User: The target is a bacterial four-helix bundle protein: MKDHKELDVWKNSIDLVTEIYRLSASFPREEVYGLTGQMRRAAVSIPSNIAEGAARNTSKEFVQFLFIALGSAAELETQLIIAERLGFGDNHTETAHRVLAIKQMLNGLIRHYRTKGNANV
The starting design is a 90-residue minibinder: QDEEEKDRFLLLILQLQEQFRQQLQKLLQEFAEAWEKDDGDEDDEEDDEEFDEIEDILWEAIDGYDQRPQAILIEYEWRRRQQADEEDQQ

Modelled complex:
Amino acid sequence: MKDHKELDVWKNSIDLVTEIYRLSASFPREEVYGLTGQMRRAAVSIPSNIAEGAARNTSKEFVQFLFIALGSAAELETQLIIAERLGFGDNHTETAHRVLAIKQMLNGLIRHYRTKGNANV
Amino acid sequence: QDEEEKDRFLLLILQLQEQFRQQLQKLLQEFAEAWEKDDGDEDDEEDDEEFDEIEDILWEAIDGYDQRPQAILIEYEWRRRQQADEEDQQ
């Protein structure tokens, strides 16, 4: 199975996790088990599912985990919008661009492994 | 009061996201079971058609994910704007 640490999407998702932890560290203490916890959970889920999918034996399994990662990225994108509108944290535009880039990479990987020319690699 | 309204909308959005996460997990479990049935056949074209159908269902679930929480945020901001307008009219 391929090493997920060589995937650009995995590397970028790890960077996103560190940014989410930094950004949410400034959130009000009341949010530790609310928005802060939810955002950190969603962020960590992205690289975790990419890694689990890459360890699987088939393209179909990899795509399944890529969809889970994509769902977590969509969740996180919404949570970033919520945080911005509530006035929590900073750097929202750059962080939103990071999430969008990861969603685009996940979409590209899904399409890549879906095609007959690459489905069995 | 404004903080309480924000907390209500945040909790509603987080609850909807948790429901979506559980729904996605169930769909992927069903997908995994379908994969085990189709394993081992070199006639991959049939697997591709079933795979495409399940993929479409997954894409629809993900595409709908952002719509509901964003609609709730839009309504929250609309209510806040209406309250500000009413205050200015008084």
Which site are we looking at?

Model: A helical surface of the target, mainly K60 to L86 and K103 to R114. All structures and outcomes here are computed predictions, with no experimental check. The starting binder has no reliably modelled placement on the target.

User: What does L10E do in the binder's first helix?

Model: It is predicted to be harmful. A greasy side chain becomes an acid, but neither version docks convincingly, so contacts cannot explain the drop.

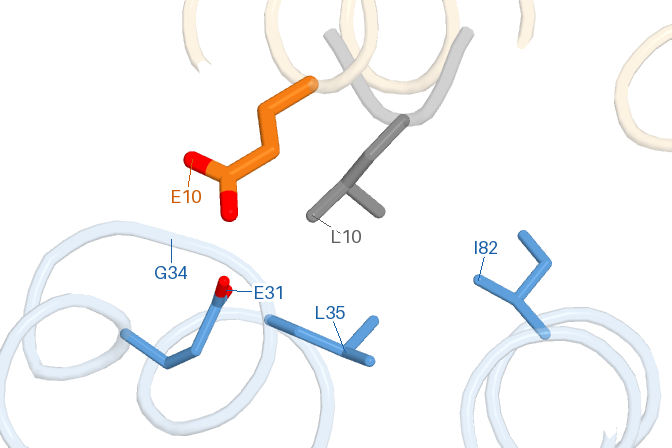
L10E near target L35 and I82, with the old side chain gray, the new one orange and target residues blue. Throughout, dashed lines are the polar contacts of just the one model drawn; the text counts only contacts that most of the models share.

User: And E45L+I62A, in the second helix?

Model: This mutant scores below the start. One replacement removes a charge and the other trims a hydrophobic side chain; with docking still uncertain, the cause is unclear.

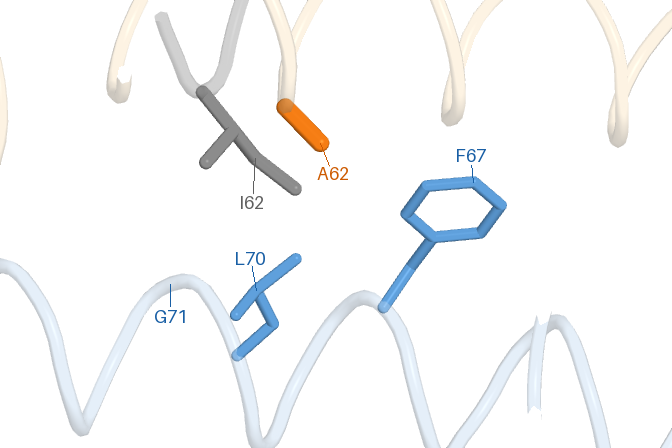
I62A beside target F67, L70 and G71.

User: What about I13H+R21K+Y65E?

Model: It comes out behind in the prediction. Positions 13 and 65 become more polar and 21 stays positive, but there is no dependable interface to interpret. The start remains the parent sequence.

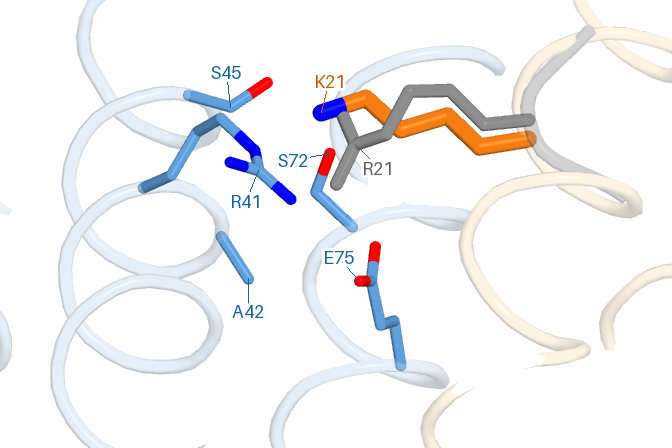
R21K with target R41, S72 and E75.

User: How does L24Y fare?

Model: It is predicted to be helpful and becomes the parent sequence. The binder now takes a defined position, with Y24, in its first helix, lying against target F67 and G71 and hydrogen bonding to the F67 backbone. Glycine has no side chain, which probably leaves room for the ring, while the hydroxyl offers a bond that leucine's side chain cannot make.

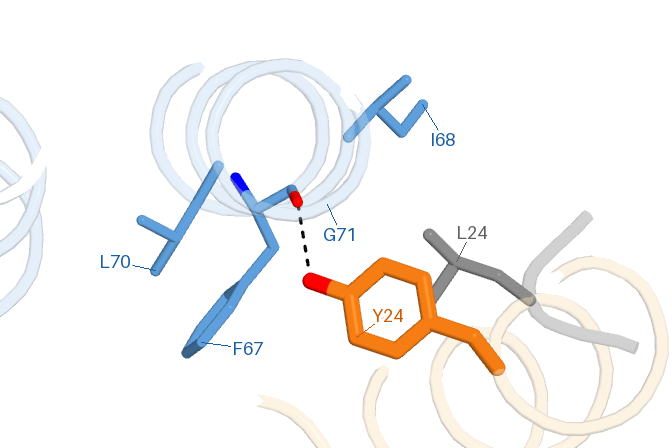
L24Y among target F67, I68, L70 and G71.

User: What happens with I13E+L58F?

Model: It scores far below the parent sequence. Binder I13 rests on target I82, and binder L58 on target F67, but the mutant loses its defined placement. A charge against I82 could be costly, as could a bulkier ring against F67; the pair does not separate them.

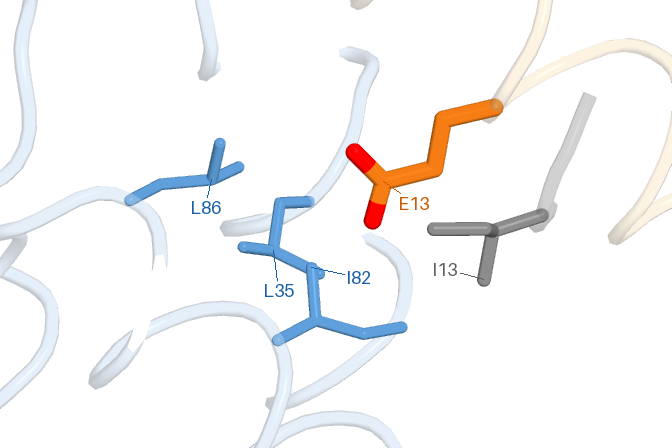
I13E laid onto the parent sequence's pose, near target L35, I82 and L86.

User: And Y24W+E55D?

Model: These are predicted to weaken binding greatly, and docking again becomes uncertain. Tryptophan is larger and lacks the hydroxyl suited to the target's F67 backbone. Binder E55 forms a salt bridge with target R114, which the shorter aspartate may struggle to reach. Either could be responsible.

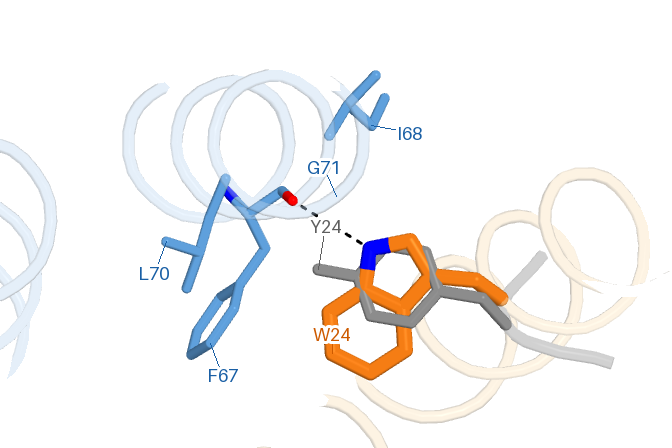
Y24W with target F67, L70 and G71.

User: What about I13L+W35L+W59F?

Model: The mutant comes out far ahead in the prediction, and all three carry forward. Binder L13 keeps the contact with target I82. At binder position 35, tryptophan touches target K60, V63 and R114, whereas leucine lies along K60, E61 and Q64. Binder F59 keeps tryptophan's contacts with target F67, N107, I110 and R111 but gives up L70.

Elsewhere, binder F20 gains target A74, binder E55 gains V63, and the binder's D52 backbone hydrogen bonds to R114, while binder K6 and Y65 lose contact with target L86 and E75. Smaller side chains may let the helices seat better, though no single replacement can take the credit.

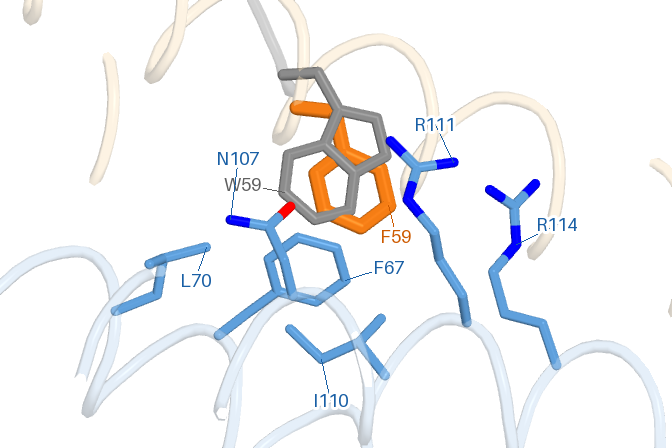
W59F surrounded by target F67, N107, I110 and R111.

User: How does F31Y+P69T compare?

Model: It is predicted to strengthen binding and becomes the parent sequence. Binder F31 lies on target V63, Q64 and F67; tyrosine keeps Q64 and adds a hydrogen bond to the K60 backbone. Binder position 69 only grazes target T78 and I81 either way, but removing proline may steady the second helix. Binder L10 and L73 also pick up target I82 and I81, respectively. Either replacement could contribute.

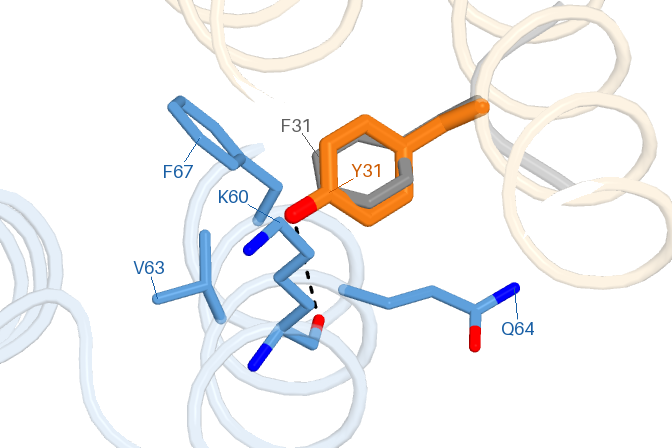
F31Y beside target K60, V63, Q64 and F67.

User: What does A32Q+F51L do?

Model: It is predicted to be harmless, with no clear gain, so it is not kept. Binder Q32 hydrogen bonds to target Q64, which alanine only brushes, and L51 rests on target K60 as phenylalanine does. Binder D52 and E55 take over from D48 in pairing with K60, while D52 loses its salt bridge to target R114 and binder L35 leaves target E61. These exchanges may cancel out.

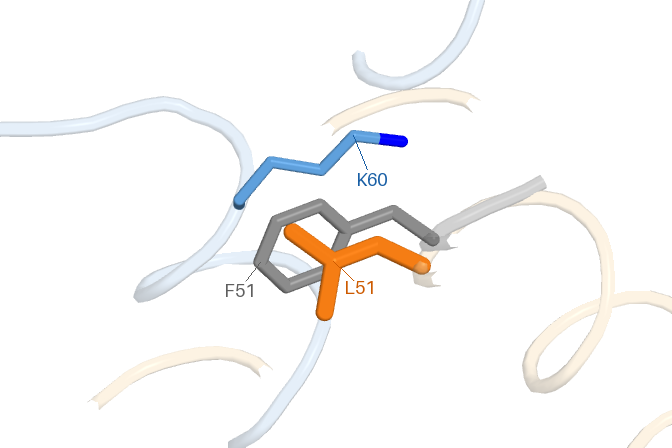
F51L next to target K60.

User: And A32Q+I74A?

Model: It scores about level with the parent sequence, which stays. Binder Q32 again bonds to target Q64, while binder L28 loses target F67. Binder position 74 has no lasting target contact with either side chain, which may explain why trimming it is tolerated.

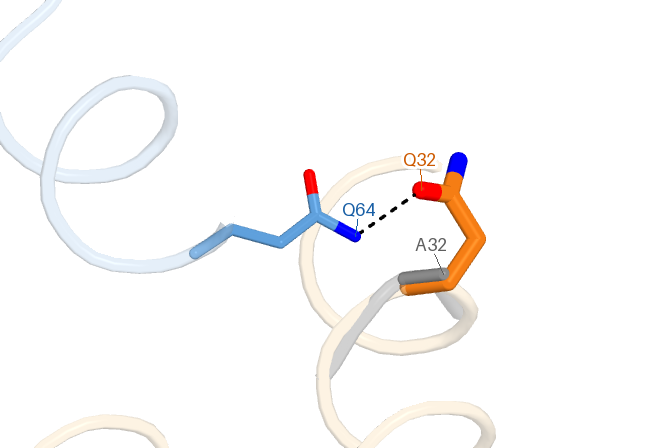
A32Q beside target Q64.

User: What about F51W+D56L+L58H?

Model: That combination is predicted to be harmful. Binder W51 still touches target K60 and H58 still touches target F67, but L56 cannot make aspartate's salt bridge to target R114. Binder D52 also loses its backbone bond to R114, and E55 leaves target V63. Binder D38 replaces D48 at K60, and Y31 gains V63 and F67. A looser hold on R114, or polar histidine against F67, may account for the decline.

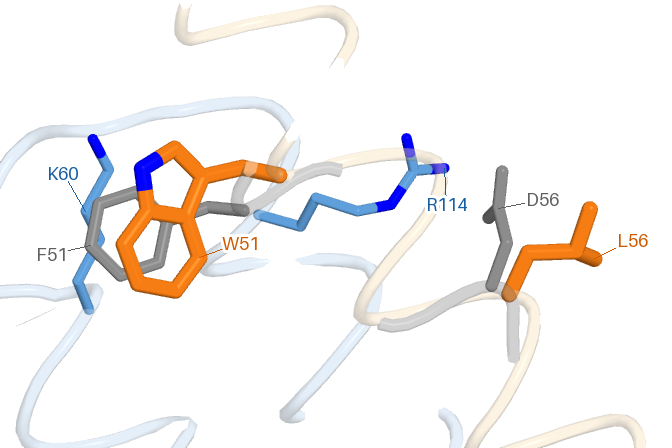
F51W and D56L with target K60 and R114.

User: How does Q17M+Y31D+F59Y fare?

Model: It falls far behind in the prediction and no longer docks reliably. Binder Q17 only skims target Q38, E75, T78 and Q79, but the other positions are well engaged. D31 lacks the ring and reach that tyrosine uses at target Q64 and K60, and Y59 adds a hydroxyl near target F67 and I110. Any of the three might contribute.

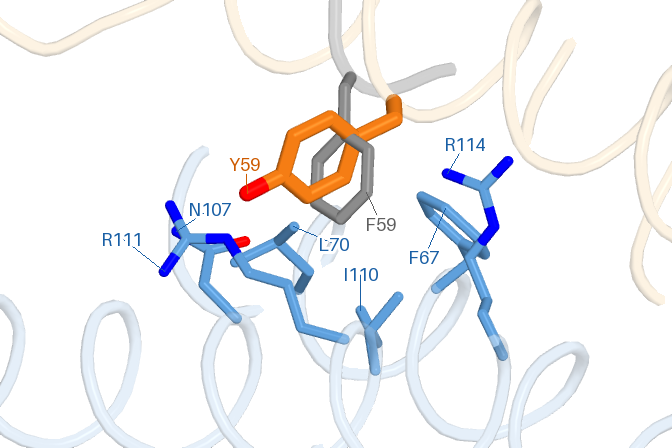
F59Y among target F67, N107, I110 and R111.

User: What does A32Q do alone?

Model: It is predicted to be neutral and is not kept. Glutamine again turns a glancing contact with target Q64 into a hydrogen bond. Perhaps that bond merely replaces bonds to water.

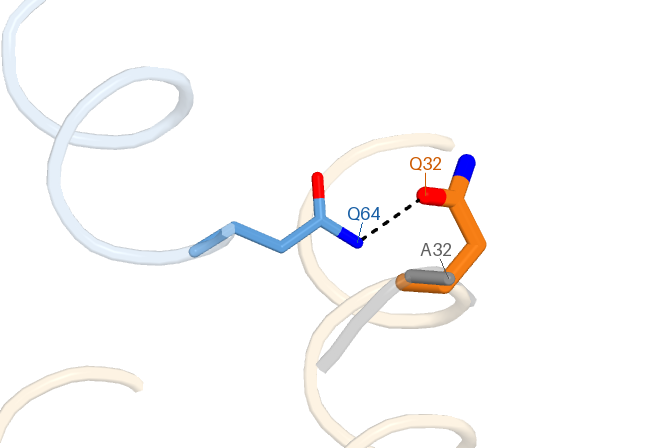
A32Q with target Q64.

User: And Y31W+F51L?

Model: This pair is predicted to weaken binding. Binder W31 touches target V63 and Q64 but loses the bond to the K60 backbone, while L51 stays on K60. Binder L35 also leaves Q64, and E55 leaves V63. Since F51L is tolerated alongside A32Q, tryptophan is the likelier cause, being bulkier and without the hydroxyl.

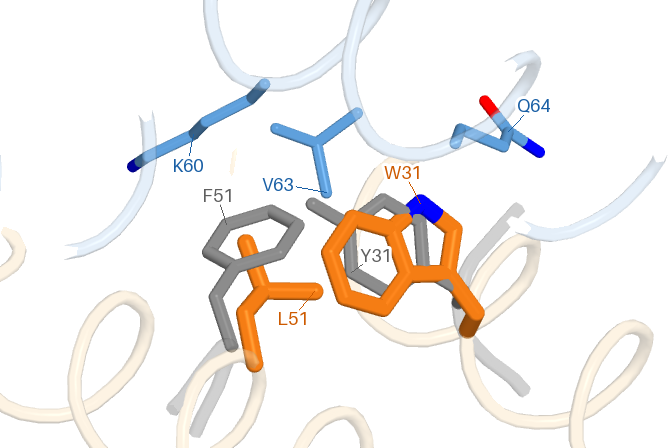
Y31W and F51L near target K60, V63 and Q64.

User: What happens with D52S?

Model: It comes out about even in the prediction, so the parent sequence stands. Serine keeps the backbone bond to target R114 and swaps the salt bridge for a hydrogen bond. Binder E55 and D56 probably supply enough negative charge nearby.

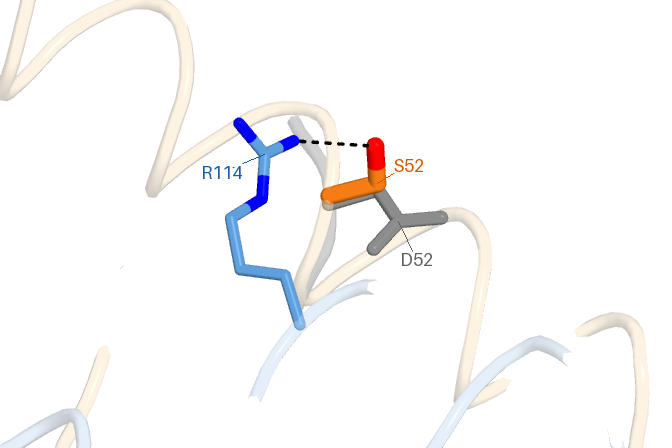
D52S beside target R114.

User: And E50Q?

Model: It is predicted to be harmless but no improvement, and is not kept. Neither side chain at this second-helix position steadily touches the target, so the charge probably matters little.

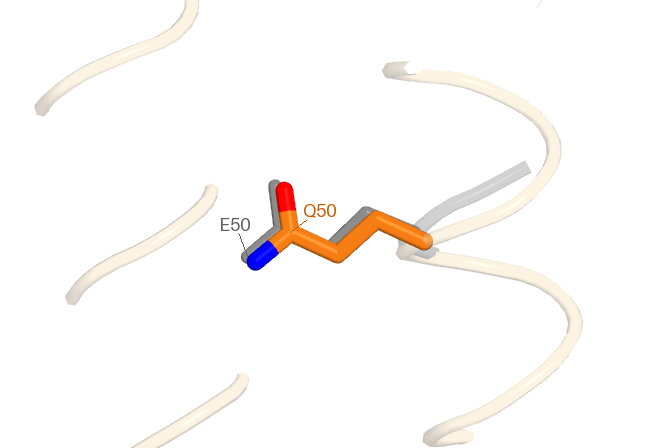
E50Q, with no target residue close enough to draw.

User: Which design is best overall?

Model: The one carrying I13L+L24Y+F31Y+W35L+W59F+P69T, which scores far above the start and has a confidently predicted interface: QDEEEKDRFLLLLLQLQEQFRQQYQKLLQEYAEALEKDDGDEDDEEDDEEFDEIEDILFEAIDGYDQRTQAILIEYEWRRRQQADEEDQQ

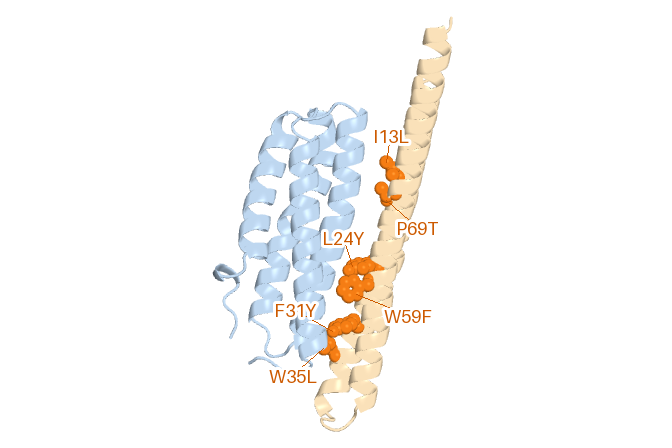
The final complex, with the target pale blue, the binder pale orange and side chains changed from the start as orange spheres.

User: What does this target want from a binder?

Model: The predictions favor hydrophobic side chains around target F67, supplied by binder Y24, L28, L58 and F59, and on target I82, supplied by binder L10, L13 and L14. They favor tyrosine at binder positions 24 and 31, where it can hydrogen bond to the target backbone at F67 and K60. The best support is for Y24, which helps on its own. Leucine at 35 and phenylalanine at 59 do well in combination with L13.

Charged pairs complete the modelled interface: binder E55 and D56 meet target R114, and binder D48, D66, E77 and R21 meet target K60, K103, R85 and E75, respectively. Binder positions 32, 50, 52 and 74 tolerate the replacements tried.

The predictions lean against tryptophan at 24 or 31, acids at 13 or 31, and shortening or removing the acids at 55 and 56, although each of those warnings comes from mutants with several replacements.